# Side-chain swaps in a minibinder for an anti-sigma-factor antagonist

The target was the anti-sigma-factor antagonist from Anaeromyxobacter.

Target sequence: MLHLRLEHRNGALVVTPLAARLDAESAVELRTLIAGQAVGRRRVVVSLEHVATMDGSALAALISILKSMDPGAELRLARASPSVRALLARTRLDALFPTFDDEAAALGG

Starting binder sequence: GFEETARLLASILVDAGLDPEDGVDVLERAPEARPNEQVRLVQRFYVAGSPPEDREELRRLLREAMAERRRRQREANQ

Co-folded model of the target and the binder:
Amino acid sequence: MLHLRLEHRNGALVVTPLAARLDAESAVELRTLIAGQAVGRRRVVVSLEHVATMDGSALAALISILKSMDPGAELRLARASPSVRALLARTRLDALFPTFDDEAAALGG
Amino acid sequence: GFEETARLLASILVDAGLDPEDGVDVLERAPEARPNEQVRLVQRFYVAGSPPEDREELRRLLREAMAERRRRQREANQ
């Protein structure tokens, strides 16, 4: 069972998964738990503070969440590990998910 | 390498419910593609940095991955 911390800050939803690894099983839970919360929001920040690794299923879940959001809405990432940053860069998914050093930067003014 | 990345992207797109043919369309006709939610996401994915040779190979690999996934789904449904 995937545990999430949810916060509302500056008009954005901040989601913090509390797992060290986001894999196929946690990806399903992540999508299920966040998609309804993301509807109608202009900005969702996913903080990867606790996440050491992600795989393709987790990336697919993030894309599916973004697909469910209104046009022009953003899903931003904060605190991505070097491993996760390398995966995002290699797959070019950093073009879909702006990545920031921390939540304050991701909330951007 | 590039081939491994393209296979990963194809798998991710199918798992996310995106149509990889929109990705092929963007690679072939990017400035002229009609926007929709899937095309816009794919455009953000593929827009920068791909040389023409890499785009052609990516197109081929996306089509192969999608064809194989459709075949597996048909077999699972039988």

All structures and binding effects described here were computed, and none was measured.

## Step 1: Pro31Gly, Leu41Met, Ser50Ala

The first baseline, the starting binder, had no reliable placement on the target, so its residues had no assignable partners. Pro31Gly in its second helix, Leu41Met in its third and Ser50Ala in a loop were together predicted to destabilize the complex. The variant also lacked a dependable pose and was dropped.

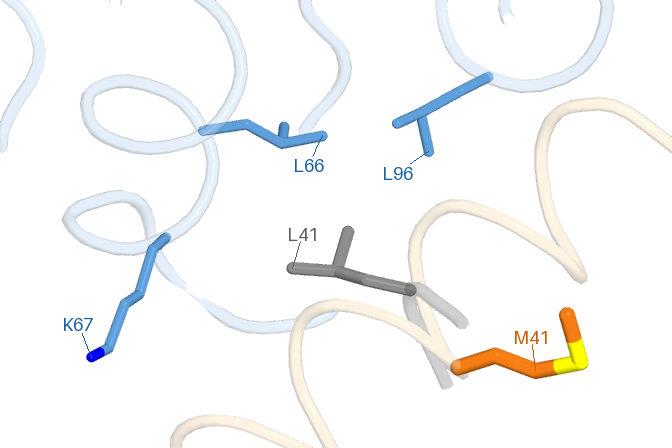
Binder swap Leu41Met, with the old side chain in gray, the new in orange, and target Leu66, Lys67 and Leu96 in blue. Throughout, dashed lines are the polar contacts of just the one model drawn; the description keeps to bonds found in a majority of the models.

## Step 2: Leu8Tyr, Gln38Met, Arg40Lys

Leu8Tyr put an aromatic ring on helix 1, while Gln38Met and Arg40Lys altered helix 3. The prediction was a destabilized complex, with no trustworthy contacts to explain it.

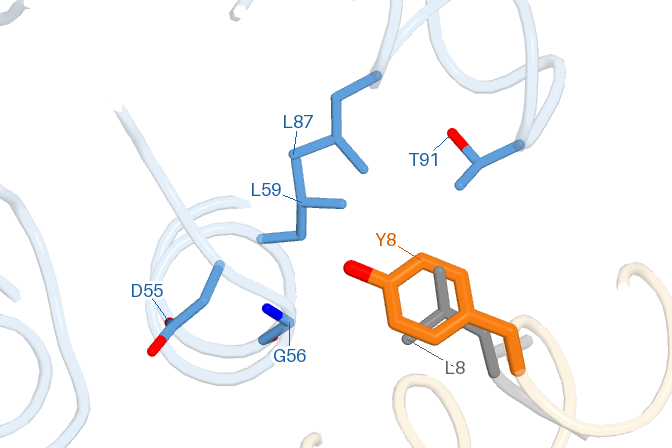
Leu8Tyr with target Gly56, Leu59, Leu87 and Thr91.

## Step 3: Leu18Asp, Glu37Met, Arg44Tyr

Leu18Asp added a charge to a loop, and Glu37Met and Arg44Tyr removed charges from helix 3. These swaps were predicted to destabilize the complex, and the binder's position stayed uncertain.

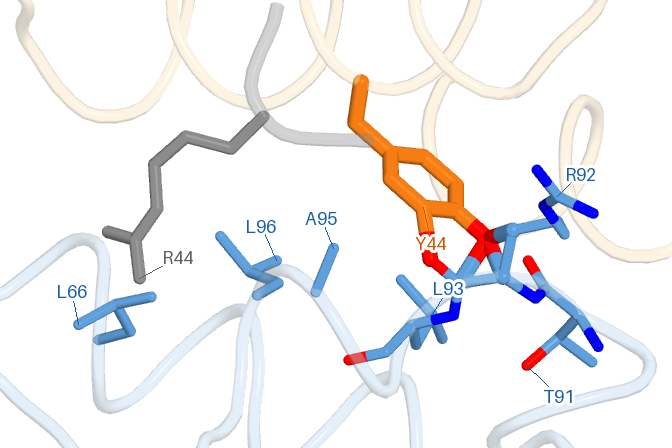
Arg44Tyr with target Thr91, Arg92, Leu93 and Leu96.

## Step 4: Ala16Glu, Gln38Leu, Arg44Met

Helix 1 gained an acid through Ala16Glu, and helix 3 became more hydrophobic through Gln38Leu and Arg44Met. Destabilization was predicted, again without a credible binding mode.

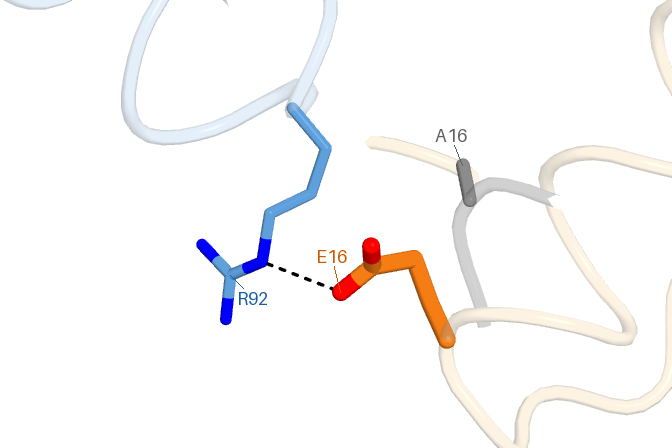
Ala16Glu with target Arg92, the old binder laid onto the new pose.

## Step 5: Ala16Pro, Leu18Glu, Ala48Gly

Ala16Pro in helix 1, Leu18Glu in the following loop and Ala48Gly in helix 3 were predicted to destabilize the complex. Proline and glycine generally weaken helices, but without a reliable pose that explanation remained a guess.

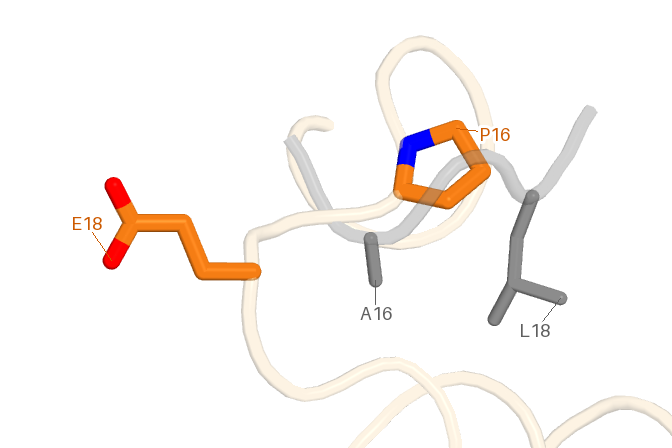
Ala16Pro and Leu18Glu, with the old binder superimposed on the new pose.

## Step 6: Glu4Tyr, Thr5Glu, Gly17Trp

Glu4Tyr and Thr5Glu moved an acid along helix 1, and Gly17Trp added bulk to the loop. The set was expected to destabilize the complex, and no clear interface emerged.

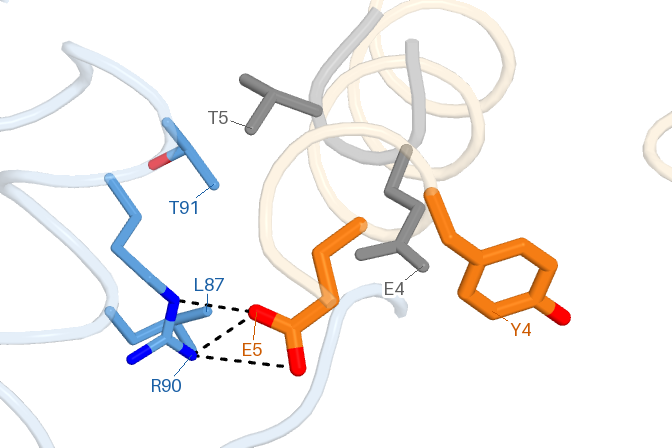
Thr5Glu and Glu4Tyr with target Leu87, Arg90 and Thr91.

## Step 7: Glu4Ile, Ala16Arg, Arg40Tyr

Glu4Ile and Ala16Arg made helix 1 more positive, alongside Arg40Tyr in helix 3. Modelling indicated a destabilized complex with an unresolved pose, so the starting binder remained the baseline.

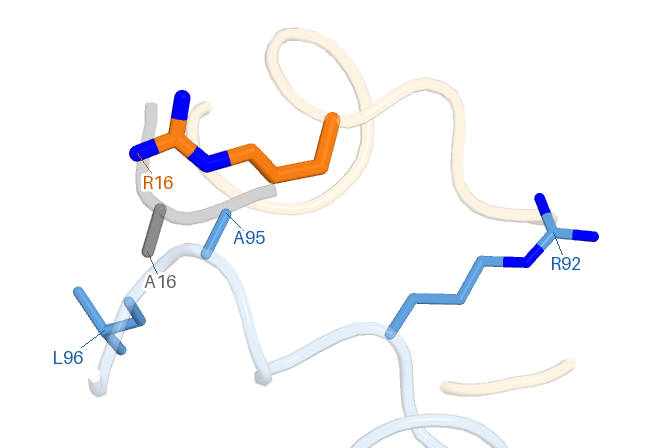
Ala16Arg with target Arg92, Ala95 and Leu96, the old binder laid onto the new pose.

## Step 8: Leu13Ile, Asp19Ser, Glu21Arg

Leu13Ile changed side-chain branching in helix 1, Asp19Ser removed a loop charge, and Glu21Arg reversed a charge in helix 2. Together they were predicted to stabilize the complex greatly, and the variant became the baseline.

The binder now had a defined pose, yet none of the new residues touched the target consistently. The benefit was presumably indirect, perhaps through helix packing or reduced negative charge, and no single swap could be credited.

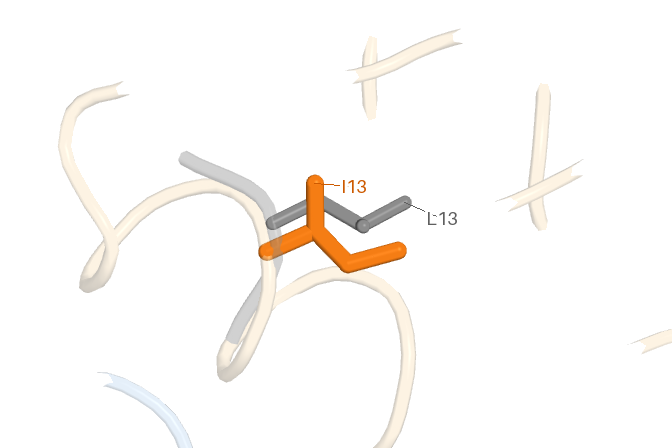
Close-up of Leu13Ile in the binder.

## Step 9: Gly1Pro, Ser11Gln, Pro31Gly

Gly1Pro at the amino terminus, Ser11Gln in helix 1 and Pro31Gly in helix 2 replaced residues with no lasting target contact. A large stabilization was predicted, and all three joined the baseline.

The new residues made no lasting contact either. Elsewhere, binder Arg34 gained a hydrogen bond to the backbone of target Arg90 and approached the like-charged Arg92, while binder Asp22 lost its salt bridge to target Lys67. Removing Pro31 may have let the nearby loop settle, although the same swap had not rescued the binder in step 1.

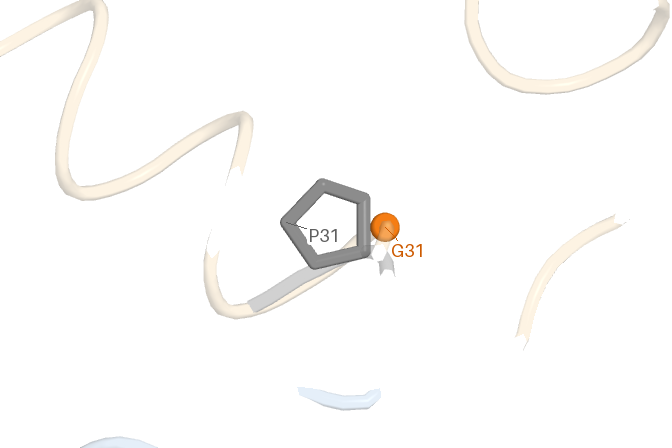
Close-up of Pro31Gly in the binder.

## Step 10: Thr5Asn, Ile12Leu, Arg29Gly

Thr5Asn replaced a helix 1 residue resting on target Arg90, and Ile12Leu one seated against target Gly56, Leu59, Ala60 and Leu93. Arg29Gly removed a helix 2 side chain that lay on target Leu96, near the positive Lys67.

The swaps were predicted to destabilize the complex severely, and the defined pose disappeared. Leucine may have fitted the hydrophobic patch poorly, or glycine may have cost both packing and helix stability.

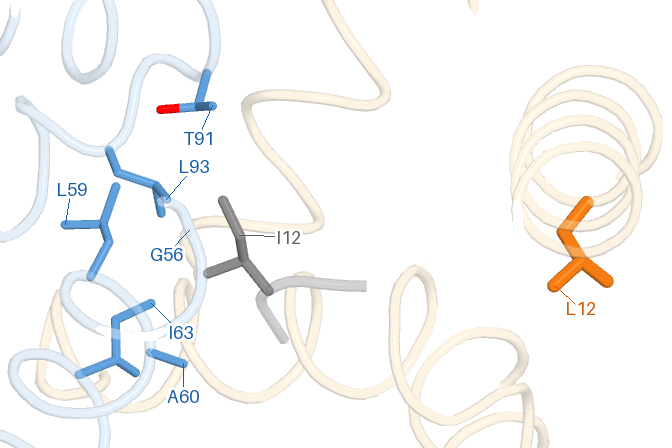
Ile12Leu with target Gly56, Leu59, Ala60 and Leu93, the variant laid onto the baseline's pose.

## Step 11: Leu8Ile, Leu9Phe, Asp25Arg

Leu8Ile and Leu9Phe changed helix 1 residues that met target Thr91 and Leu93, respectively. Asp25Arg replaced the helix 2 acid paired with target Lys67. Strong destabilization was the predicted result.

Binder Phe9 reached target Thr91 and Leu93, but Ile8 only grazed the surface and the salt bridge vanished. Binder Val26 also shifted from target Ile63 to Lys67. Looser packing and a positive charge facing lysine were both plausible costs.

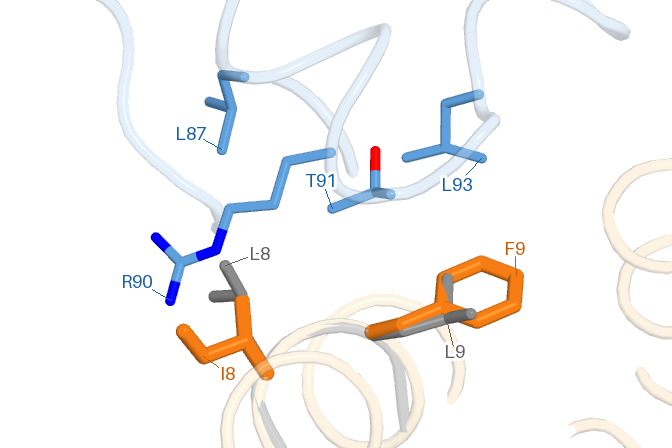
Leu9Phe and Leu8Ile with target Arg90, Thr91 and Leu93.

## Step 12: Ile12Tyr, Asp15Glu, Asp25Ser

Ile12Tyr enlarged the residue on the hydrophobic patch, Asp15Glu lengthened a helix 1 residue whose backbone hydrogen-bonded to target Arg31, and Asp25Ser removed the acid facing target Lys67. This combination was predicted to destabilize the complex.

Binder Tyr12 kept target Gly56 and Leu59 but traded Ala60 and Leu93 for Thr91, which binder Leu8 no longer engaged. Ser25 scarcely reached the lysine. New links, from binder Glu15 to target Ser57 and binder Glu4 to target Arg90, apparently could not repay these losses.

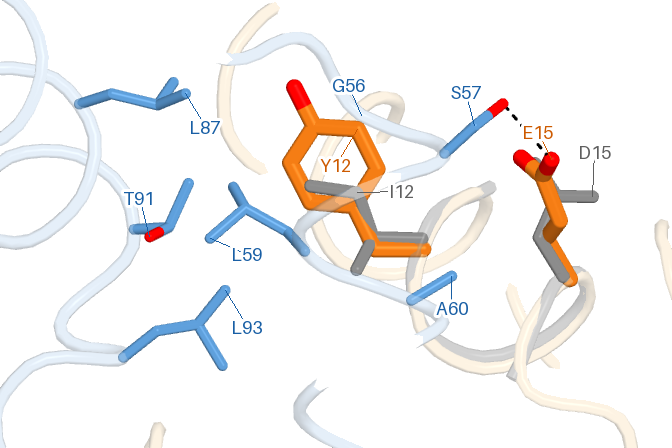
Ile12Tyr and Asp15Glu with target Gly56, Ser57, Leu59, Ala60 and Thr91.

## Step 13: Asp15Gln, Ala30Val, Arg34Phe

Asp15Gln altered the partner of target Arg31, and Ala30Val enlarged a helix 2 residue that brushed target Thr91, Arg92 and Leu93. Arg34Phe replaced the loop arginine that lay against target Arg92 and hydrogen-bonded to the backbone of Arg90 and Thr91. Predicted stability was essentially unchanged, and the baseline stood.

Binder Gln15 hydrogen-bonded to target Ser57, Val30 nestled against target Arg92, Leu93 and Leu96, and Phe34 lay on target Arg92. Added packing and relief of charge repulsion may have offset the lost hydrogen bonds.

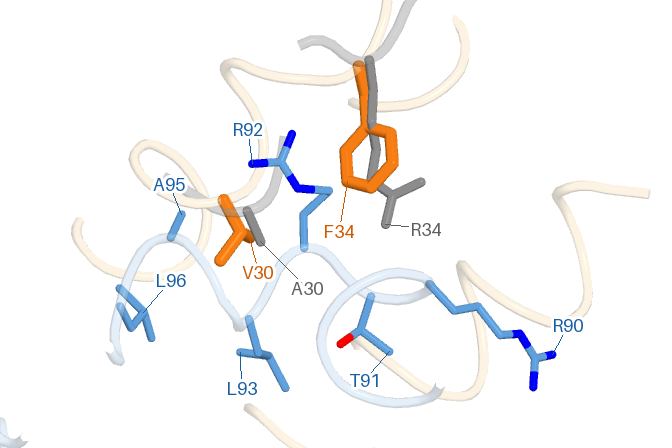
Ala30Val and Arg34Phe with target Arg90, Thr91, Arg92, Leu93 and Leu96.

## Step 14: Asp22Glu, Asp25Glu, Ala30Asp

Asp22Glu and Asp25Glu lengthened the helix 2 acids touching target Lys67, while Ala30Asp charged the small residue beside target Leu93. The complex was predicted to be greatly destabilized.

Both glutamates preserved the earlier interactions, including the salt bridge. Binder Asp30 only skimmed target Thr91 and Arg92, and binder Val26 lost its hold on target Ile63 and Leu96. A carboxylate beside a hydrophobic surface was the likeliest cause, though it was not tested alone.

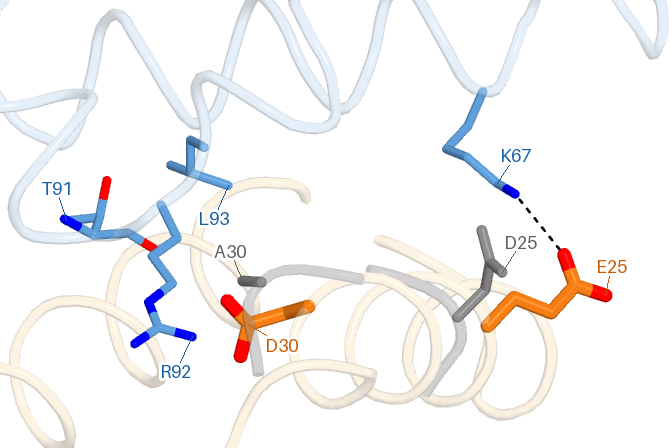
Ala30Asp and Asp25Glu with target Lys67, Thr91, Arg92 and Leu93.

## Step 15: Leu9Phe, Ile12Phe, Ala30Leu

Leu9Phe, Ile12Phe and Ala30Leu each enlarged a residue touching or bordering target Leu93. They were predicted to destabilize the complex sharply, and the binder could no longer be placed reliably. Crowding seemed likely, since hydrophobic bulk helps only where there is room for it.

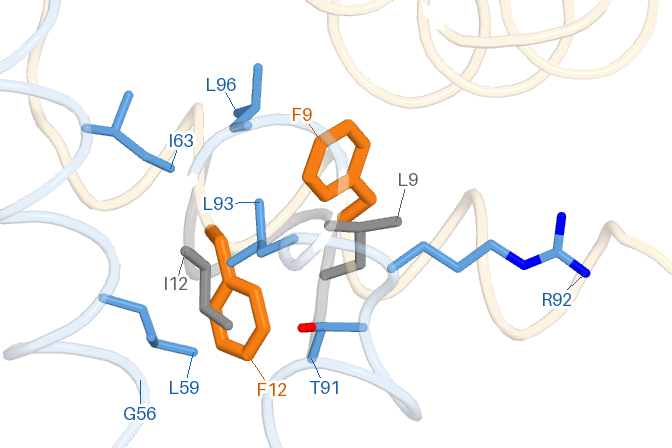
Ile12Phe and Leu9Phe with target Gly56, Leu59, Ile63 and Leu93.

## Step 16: Glu4Arg, Leu18Ile, Asp25Asn

Glu4Arg changed a helix 1 residue with no regular partner, Leu18Ile a loop residue lying on target Ile63 and Lys67, and Asp25Asn the acid paired with that lysine. The swaps were predicted neither to stabilize nor to destabilize the complex appreciably, and were not kept.

Binder Arg4 stayed free, Ile18 retained only the lysine, and Asn25 hydrogen-bonded to it. Binder Arg29 moved away from that positive charge and bonded to the backbone of target Ala95. The salt bridge thus appeared replaceable in this setting.

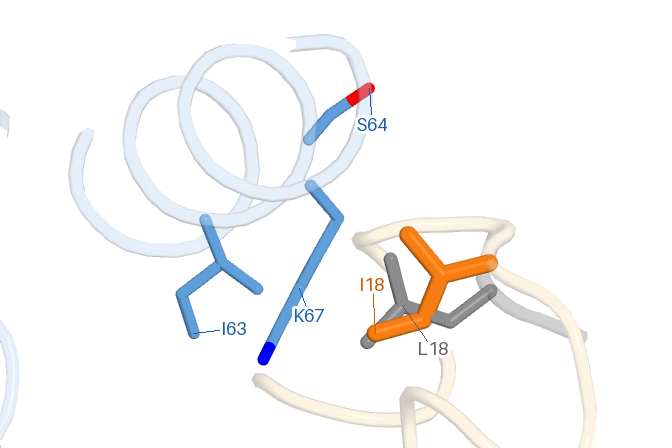
Leu18Ile with target Ile63, Ser64 and Lys67.

## Step 17: Pro1Gly, Ile13Leu, Ser19Asp

Pro1Gly, Ile13Leu and Ser19Asp restored starting residues at positions without persistent target contacts. A large destabilization was predicted, and the pose became uncertain. Direct contacts did not explain this. Because Gly1 had allowed a defined pose in step 8, suspicion fell on position 13, position 19 or both.

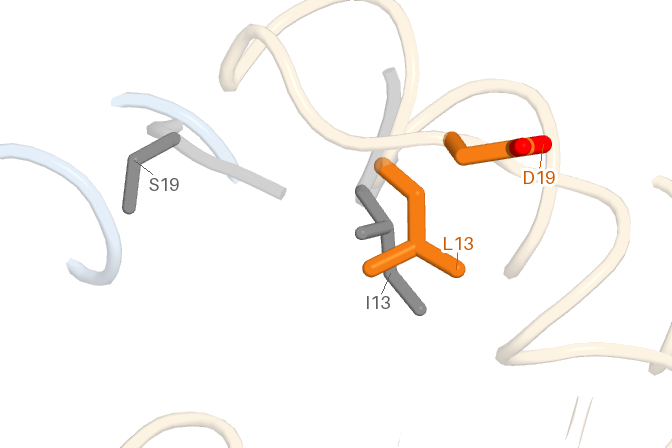
Close-up of Ile13Leu and Ser19Asp in the binder.

## The resulting binder

The best design was the baseline from step 9, carrying Gly1Pro, Ser11Gln, Leu13Ile, Asp19Ser, Glu21Arg and Pro31Gly. It was predicted to form a far more stable complex than the starting binder, with a confidently modelled interface.

Final sequence: PFEETARLLAQIIVDAGLSPRDGVDVLERAGEARPNEQVRLVQRFYVAGSPPEDREELRRLLREAMAERRRRQREANQ

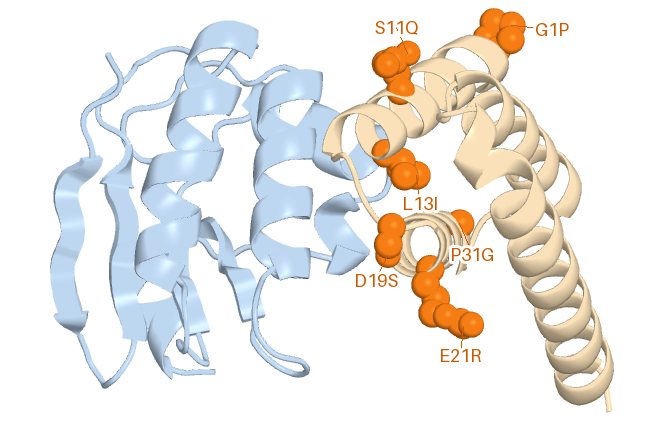
The whole final complex, with the target in pale blue, the binder in pale orange and side chains that differ from the start as orange spheres.

## What the predictions favored

The predictions favored modestly sized aliphatic side chains against the target's hydrophobic surface. On binder helix 1, Ile12 covered target Gly56, Leu59, Ala60 and Leu93, flanked by Leu8 on target Thr91, Leu9 on target Leu93 and Ala16 on target Ala60 and Ile63. Binder Leu18 and Val26 also met target Ile63, with Val26 reaching target Leu96.

Polar groups suited the rim. Binder position 25 faced target Lys67 with aspartate, and asparagine appeared tolerable. Binder Arg34 bonded to the target backbone at Arg90 and Thr91, although a variant with Phe34 and Val30 fared about as well.

The disfavored combinations included aromatic rings at binder positions 9 or 12, leucine at 12, arginine or serine at 25, glycine at 29, and aspartate or leucine at 30. Each came with other swaps, so individual blame remained an inference. Finally, the predictions favored keeping the binder's supporting residues, notably Ile13 and Ser19 together: every retained swap lay outside the steady contacts, which suggested that these residues helped present the binding face.